# Nanobody substitutions against a Bacillaceae PD-(D/E)XK nuclease family protein

Target, a PD-(D/E)XK nuclease family protein: MAEEVLTEVPFTLKVEREHSLYSLITANPADKHPFFLKGTIDLIYKKNGTWTIVDYKTDRAKQVEDYEKLQAFYRSQLSFYKYAWEELTGEIVTRDLLYFLEPNKIIAN

Starting nanobody (numbered sequentially, like the target): QVQLQESGGGLVQAGGSLRLSCAASGNIFSLYPVGWYRQAPGKEREFVAAIRDNGRTVYADSVKGRFTISRDNAKNTVYLQMNSLKPEDTAVYYCASGYWLYWGQGTQVTVSS

In silico complex, binder last:
Amino acid sequence: MAEEVLTEVPFTLKVEREHSLYSLITANPADKHPFFLKGTIDLIYKKNGTWTIVDYKTDRAKQVEDYEKLQAFYRSQLSFYKYAWEELTGEIVTRDLLYFLEPNKIIAN
Amino acid sequence: QVQLQESGGGLVQAGGSLRLSCAASGNIFSLYPVGWYRQAPGKEREFVAAIRDNGRTVYADSVKGRFTISRDNAKNTVYLQMNSLKPEDTAVYYCASGYWLYWGQGTQVTVSS
């Protein structure tokens, strides 16, 4: 039973050159300006005092055969969501779930 | 690129203690949360403890009162003090940071009955 549930949470992040996630936005070593990223967290809920992100994906199983590869591909996106949540609320996210709508598969991390 | 290295794992009797360390290759731990996770064979990886950049801590219910997470910013190192160990604490322990983008390779903790 979740203590608190939010859906479609919008965010804007300013990502400075010094941030550990900056290199995920650009590979160009000459880039030194901040980036402004916008996004929306699909679902986030609090249970047992910590937050879990649920992110829904429409990728089909026949396009990707290895769900571990899908999880690795989306890891950077989920890190930005966790950063955004901490910036908005001061609270950390300890778990994420990728929910693939076809074939209705959930990958927990 | 940040690299994380766990150490301090080993074999210990139930009721005993171990101290795990996580060292970072960059000056990251004063800026971002650091977390410990563990994974037993055939089970999902589970959250153990985290410490925020402001020093606040969060613990999984299963380890509250037994485990303590701490940080030494001068050494760029985070510790997990594990007391009153039980056989069910047996797992590979991982540290993570950078909003869980970066993970260490893990250190084995085995608690014998």

All structures and binding effects described here were computed, and none was measured.

## 1. V58→T

Binder V58, in CDR2, only grazed target T50 and I92. With V58→T swapped in, the nanobody was predicted to bind about as well as the parent sequence, which was retained. Threonine kept the same marginal contacts, probably too faint for its hydroxyl to matter.

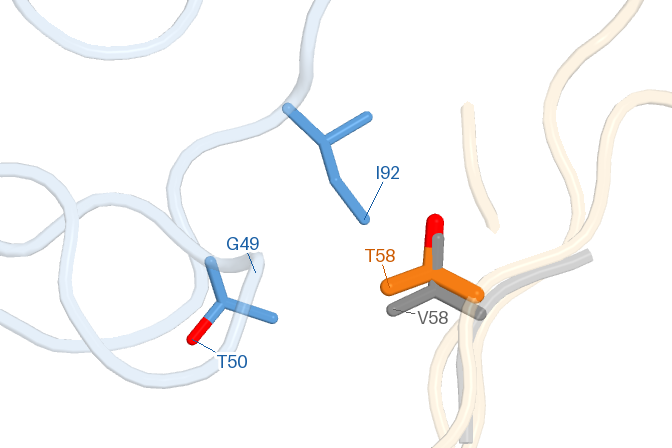
V58→T beside target T50 and I92, with the old side chain gray, the new one orange and target residues blue. Each close-up shows one of several predicted models, with close polar atoms joined by dashes; the discussion ignores those that don't recur across predictions.

## 2. Y99→F/L101→D

In CDR3, binder Y99 lay against target H19, S79, K82, Y83 and E86, hydrogen-bonding to E86 and, through its backbone, to S79. Binder L101 met target L21, L24 and R75, and its backbone also bonded to S79. Y99→F/L101→D greatly weakened predicted binding and was discarded. The variant could not be placed reliably. Losing the hydroxyl or putting a charge beside target leucines could each have been responsible.

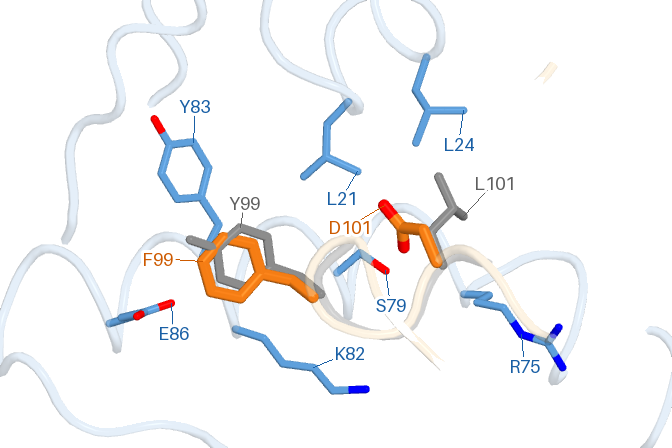
Y99→F/L101→D laid onto the parent's pose, near target L21, L24, R75 and E86.

## 3. Y99→T

Binder Y99 was replaced alone, removing the ring that met target H19 and the helix spanning S79 to E86. Set against the parent sequence, the Y99→T variant was a far weaker predicted binder and was rejected. No dependable binding geometry emerged. Threonine was probably too short to replace the ring's contacts, despite having a hydroxyl.

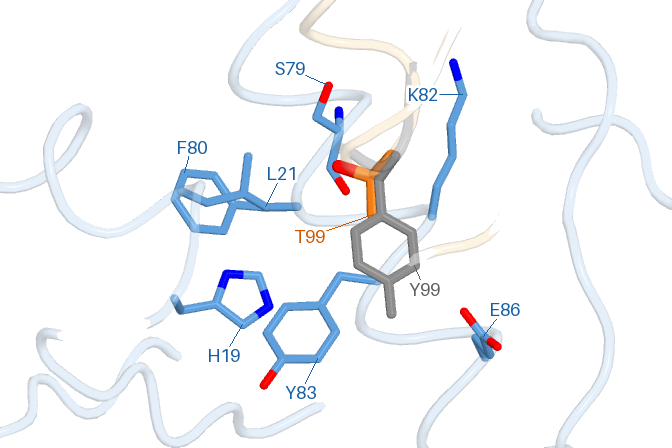
Y99→T laid onto the parent's pose, among target H19, S79, Y83 and E86.

## 4. Y32→Q

Binder Y32, in CDR1, rested against target H19 and S20 and hydrogen-bonded to the S20 backbone. The predicted effect of Y32→Q on binding was positive, and the variant became the parent sequence. Q32 made no persistent contact, but binder D53 no longer sat close to the similarly charged target E86. Relief of that repulsion may have outweighed the lost contacts.

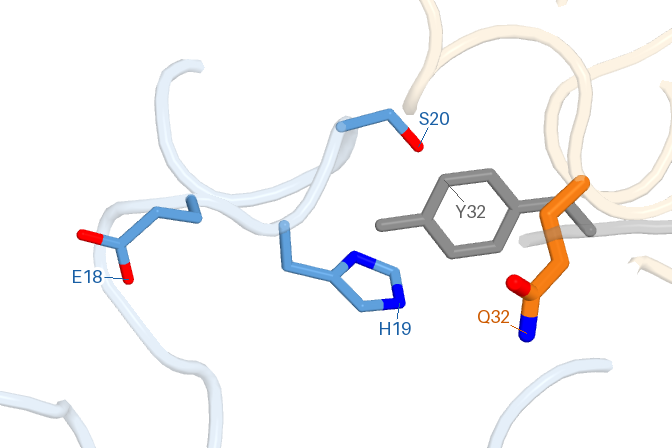
Y32→Q beside target E18, H19 and S20.

## 5. G98→V

Binder G98, in CDR3, lightly brushed target L21 and S79. Had G98→V gone ahead, the parent sequence would have been the better predicted binder, so glycine stayed. The pose shifted, with V98 meeting target I92 and bonding through its backbone to K82, while binder L101 reached target N109. Binder Y99 lost its packing against target E86, and binder W100 lost target K82 and its bond to the V93 backbone. The added bulk apparently displaced more valuable interactions.

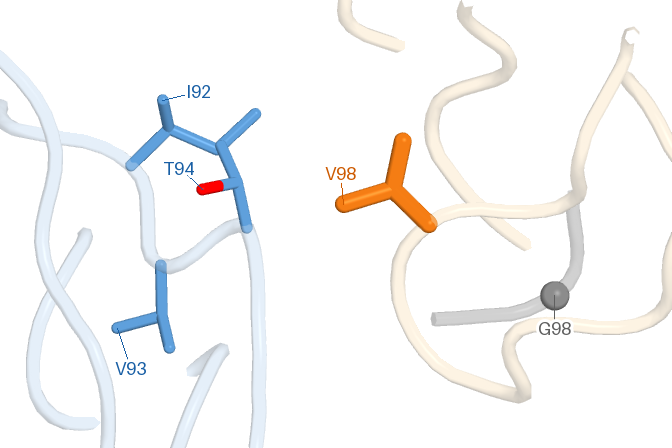
G98→V near target I92, V93 and T94, with the old binder laid onto the new pose.

## 6. A50→I/R52→G/Y99→R

Binder A50 grazed target I92. Binder R52 contacted target I92, formed a salt bridge with E86 and bonded to the G90 backbone. Binder Y99 lay along the target helix and now also touched L21. With A50→I/R52→G/Y99→R, computed binding came out far weaker than for the parent sequence, which was kept. Placement was uncertain. Removing both partners of target E86 was a plausible cause, though no substitution was isolated.

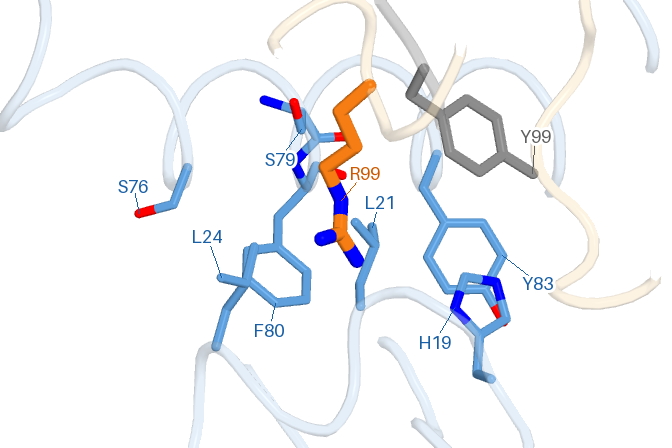
Y99→R laid onto the parent's pose, near target H19, L24, S79 and Y83.

## 7. Y99→P

Binder Y99 engaged the target helix with both its ring and its backbone. With Y99→P swapped in, the nanobody ended up a far weaker predicted binder and was dropped. Its position on the target was unresolved. Proline lacks the aromatic ring and backbone NH and restricts loop shape, any of which could have hurt.

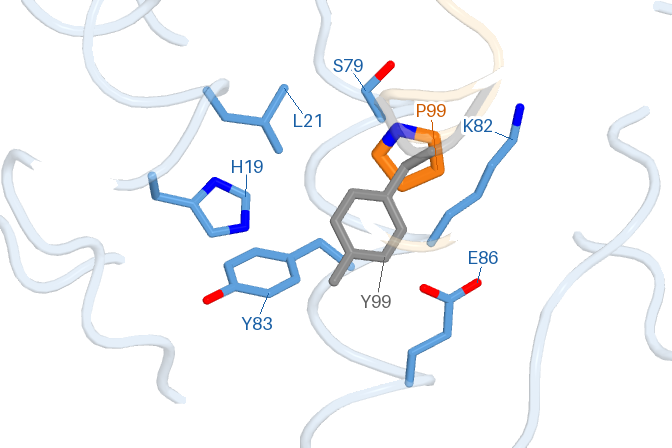
Y99→P among target H19, S79, K82 and E86.

## 8. F29→T/A50→W/Y99→K

Binder F29 skimmed target E18 and S20, binder A50 skimmed target I92, and binder Y99 bridged the target's H19 loop and helix. F29→T/A50→W/Y99→K sharply weakened modelled binding and was not adopted. No reliable complex was obtained. Loss of Y99 might have sufficed, given the earlier single substitutions, but the other changes could have contributed.

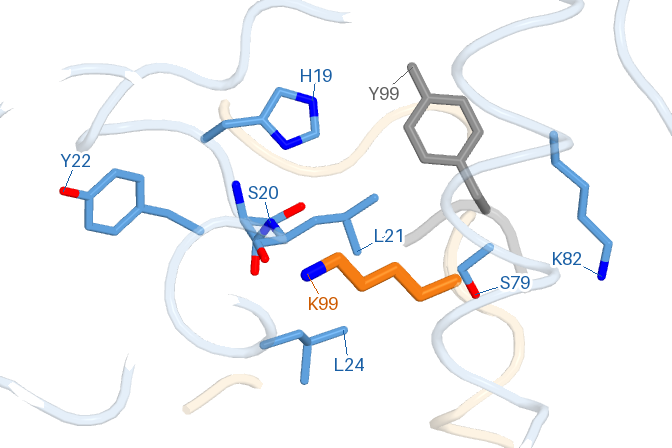
Y99→K laid onto the parent's pose, near target H19, L21, S79 and K82.

## 9. F29→G

Binder F29, in CDR1, had only glancing contact with target E18 and S20. Set against the parent sequence, the F29→G variant was a roughly equivalent predicted binder and was not carried forward. Glycine made no lasting contact, suggesting that the ring had contributed little in this pose.

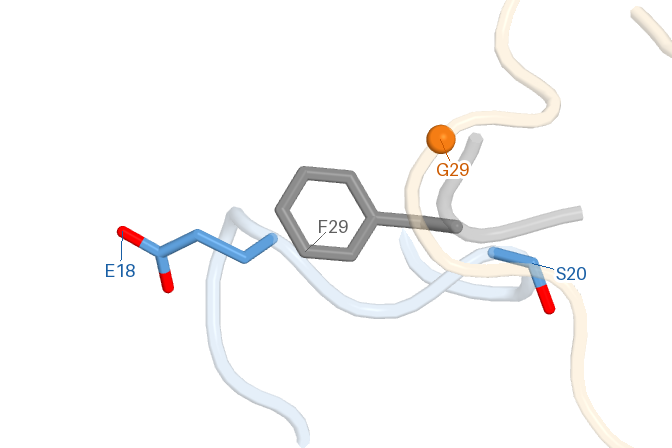
F29→G beside target E18 and S20.

## 10. G98→F/Y102→R

Binder G98 brushed target L21 and S79, while binder Y102 brushed target S20. The computed effect of G98→F/Y102→R on binding was negative, and the parent sequence stood. R102 found no steady partner. F98 lay against target I92, V93 and T94, with a backbone bond to K82. The pose shifted, costing binder Y99 and W100 the same contacts as G98→V had. That repetition suggested poor tolerance of bulk at 98, although R102 was not tested separately.

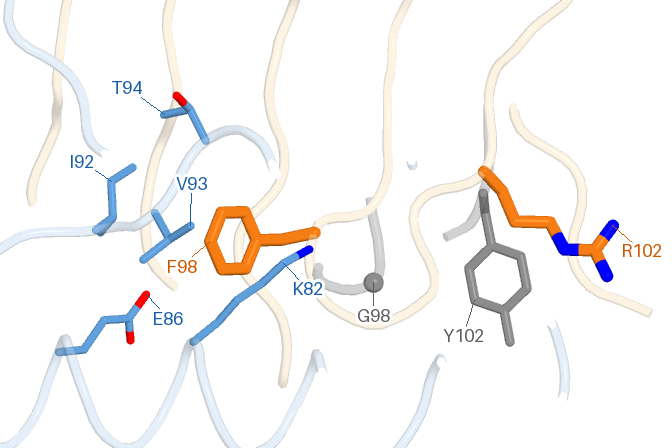
G98→F/Y102→R with target K82, I92 and T94, the old binder laid onto the new pose.

## 11. S30→P/R52→T/Y99→F

Binder S30 grazed target S20, while binder R52 and Y99 held target E86 by a salt bridge and a hydrogen bond. Had S30→P/R52→T/Y99→F gone ahead, the parent sequence would have been much the better predicted binder, so it was retained. In a shifted pose, P30 had no steady contact and T52 scarcely reached target E86 and I92. F99 preserved most ring contacts without the E86 bond, and binder E44 lost its salt bridge to target R95. Aromatic packing seemed insufficient without these polar links.

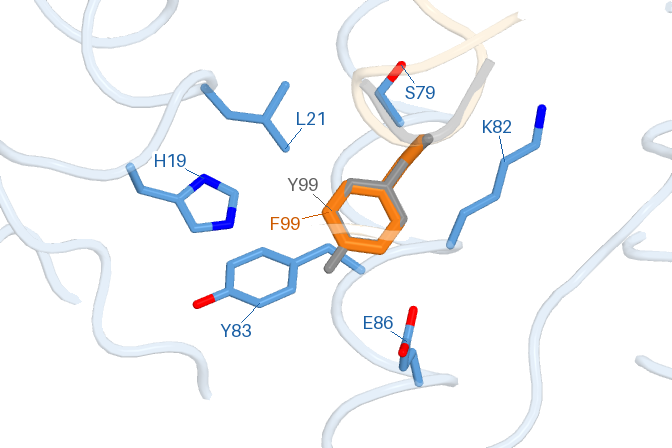
Y99→F among target H19, K82, Y83 and E86.

## 12. G98→F/Y99→T/L101→V

Binder G98 skimmed target L21 and S79, binder Y99 lay along the helix, and binder L101 met target L24 and R75. With G98→F/Y99→T/L101→V, predicted binding came out far weaker than for the parent sequence, and the variant was discarded. It had no trustworthy placement. Y99→T had been similarly damaging alone, so little could be inferred about V101.

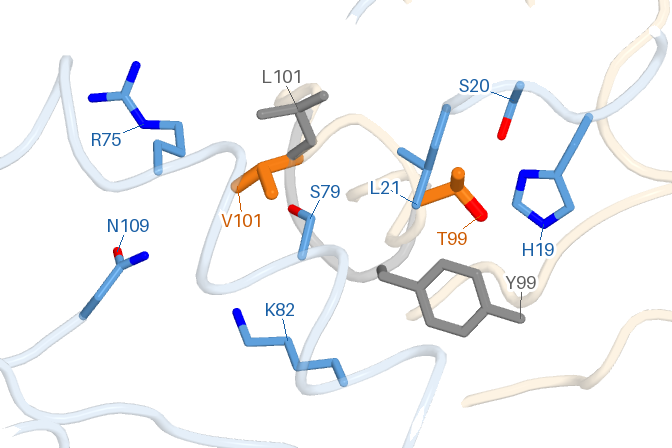
Y99→T/L101→V laid onto the parent's pose, near target H19, R75, S79 and K82.

## 13. A50→F/G98→S/L101→M

Binder A50 grazed target I92, binder G98 grazed target L21 and S79, and binder L101 rested on target L24 and R75. Swapping in A50→F/G98→S/L101→M gave a weaker predicted binder, which was rejected. F50 pressed against target I92, S98 made only faint contacts, and M101 met target L24, R75, S76 and S79. These broader contacts did not explain the decline.

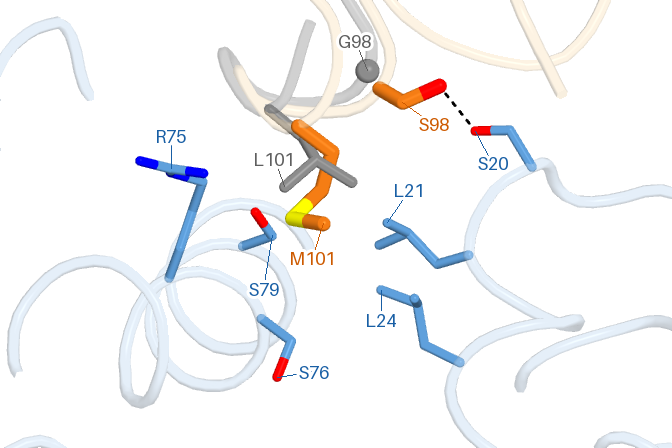
G98→S/L101→M near target L21, L24, R75 and S79.

## 14. S30→F/Y99→N

Binder S30 lightly touched target S20, and binder Y99 spanned target H19, L21 and the helix. S30→F/Y99→N greatly weakened computed binding and was set aside. The binding geometry was uncertain. The missing tyrosine was the likelier cause, but the pair could not establish that.

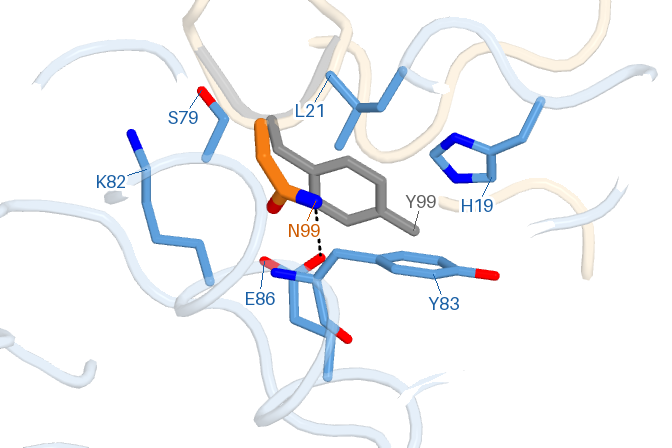
Y99→N among target H19, S79, Y83 and E86.

## 15. S30→R

Binder S30 was only just in contact with target S20. Against the parent sequence, the S30→R variant was predicted to be about equivalent, so serine stayed. Arginine merely brushed target E18 without forming a salt bridge, which may be why the opposite charge brought no benefit.

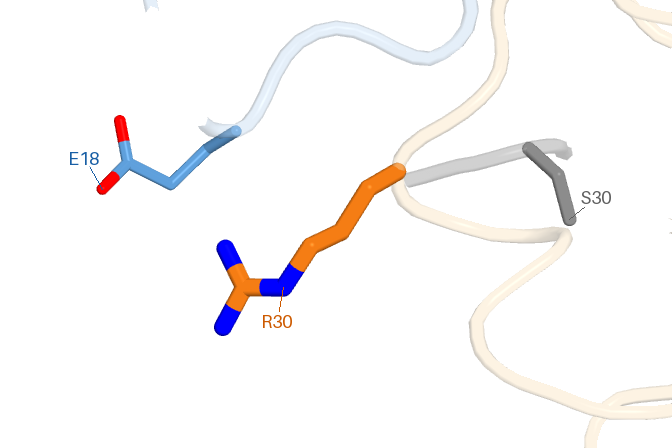
S30→R beside target E18, with the old binder laid onto the new pose.

## 16. L31→F/P33→I/Y102→F

Binder L31 had no steady contact, binder P33 skimmed target E86 and I92, and binder Y102 skimmed target S20. The modelled effect of L31→F/P33→I/Y102→F on binding was positive, and all three entered the parent sequence. I33 settled against target I92, F31 brushed target S20, and F102 made no lasting contact. Binder Q32 now met target H19 and hydrogen-bonded to the S20 side chain and backbone, although binder Y99 lost target L21. A better-seated CDR1 was a plausible explanation, but no single substitution could be credited.

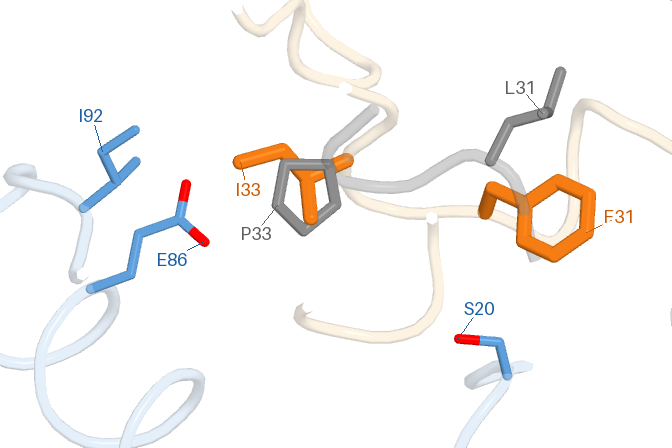
L31→F/P33→I near target S20, E86 and I92.

## 17. S30→W/I33→V

Binder S30 now grazed target E18, H19 and S20, while binder I33 rested on target I92. Had S30→W/I33→V gone ahead, the parent sequence would have been by far the better predicted binder, so it was kept. V33 still met target I92, but the pose shifted, placing W30 against target L24 and F80 and binder F29 against target H19, S20 and L21. Binder Q32 lost its H19 contact and S20 bonds. The new aromatic contacts apparently failed to compensate.

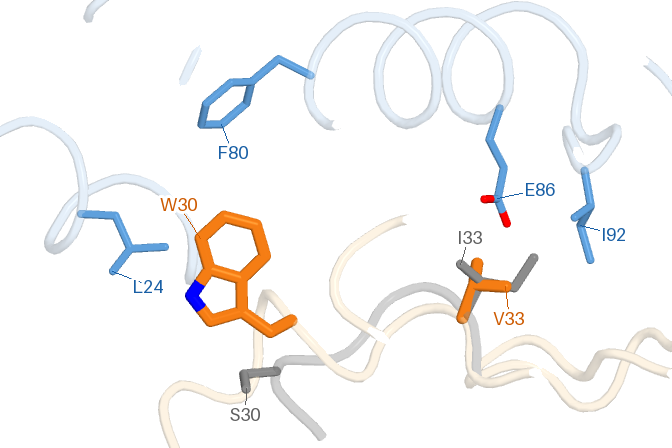
S30→W/I33→V near target L24, F80 and I92, with the old binder laid onto the new pose.

## 18. Y99→N

Binder Y99 still contacted target H19 and the helix, with bonds to S79 and E86. With Y99→N alone, predicted binding came out far weaker than for the parent sequence, and tyrosine stayed. The variant could not be positioned with confidence. A small amide probably could not substitute for the ring, even with the revised CDR1.

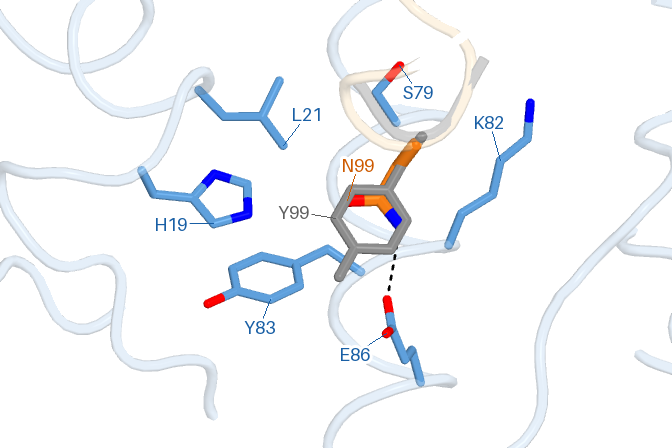
Y99→N beside target H19, L21, K82 and E86.

## 19. V34→S/L101→Y

Binder V34 made no persistent contact, while binder L101 lay against target L24, R75 and S76. Swapping in V34→S/L101→Y gave a stronger predicted binder, and both substitutions were kept. S34 likewise had no steady partner. Y101 retained leucine's contacts and added bonds from its backbone to target R75 and S79, while binder G98 lost its backbone bond to S79. CDR3 may have fitted the helix better, though an indirect contribution from S34 remained possible.

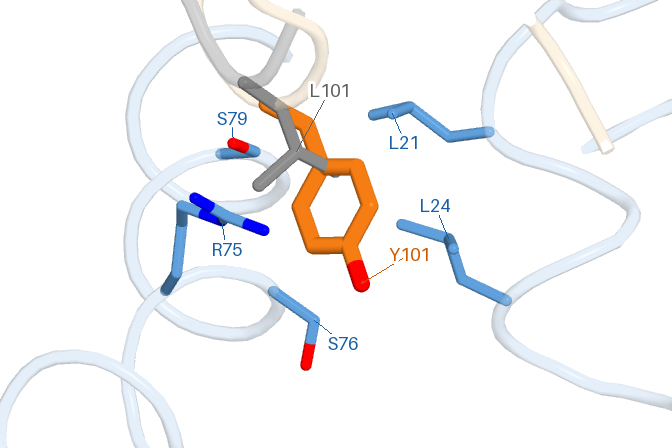
L101→Y among target L24, R75, S76 and S79.

## The resulting design and the target's preferences

The best design combined Y32→Q, L31→F/P33→I/Y102→F and V34→S/L101→Y. It was predicted to bind far better than the starting nanobody, with a confidently modelled interface.

Final sequence: QVQLQESGGGLVQAGGSLRLSCAASGNIFSFQISGWYRQAPGKEREFVAAIRDNGRTVYADSVKGRFTISRDNAKNTVYLQMNSLKPEDTAVYYCASGYWYFWGQGTQVTVSS

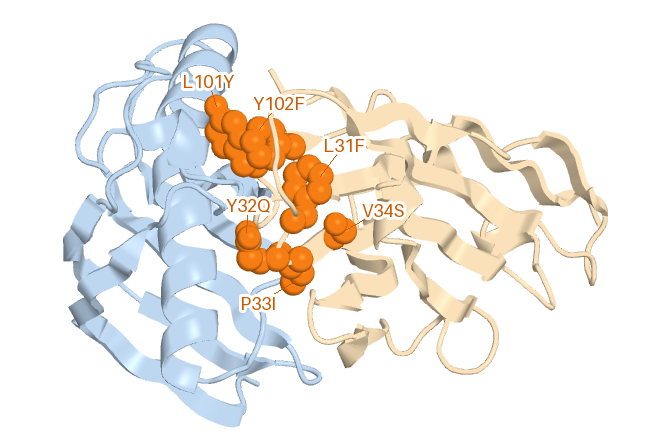
The whole final complex, with the target pale blue, the binder pale orange and side chains differing from the start as orange spheres.

Above all, the predictions favored tyrosine at binder position 99, with its ring against target H19, L21 and the S79–E86 helix and its hydroxyl bonded to E86. Every variant lacking it fared far worse, although only threonine, proline and asparagine were tested alone. Beside it, binder W100 met target K82 and bonded to the V93 backbone, while a large uncharged residue at binder 101, finally tyrosine, covered target L24, R75 and S76.

The favored design surrounded target I92 with hydrophobic binder residues I33, F47 and V58. It paired binder R52 with target E86 and binder E44 with target R95, while framework Y37 and R45 hydrogen-bonded to target T94 and N109. Along the target's R17–S20 loop, binder Q32 supplied hydrogen bonds, supported by nonpolar I28, F29 and F31.

The predictions argued against replacing binder Y99, adding bulk at G98, or leaving an acidic side chain near target E86. They also disfavored variants that gained hydrophobic contacts at the expense of the hydrogen bonds made by binder Q32 or W100.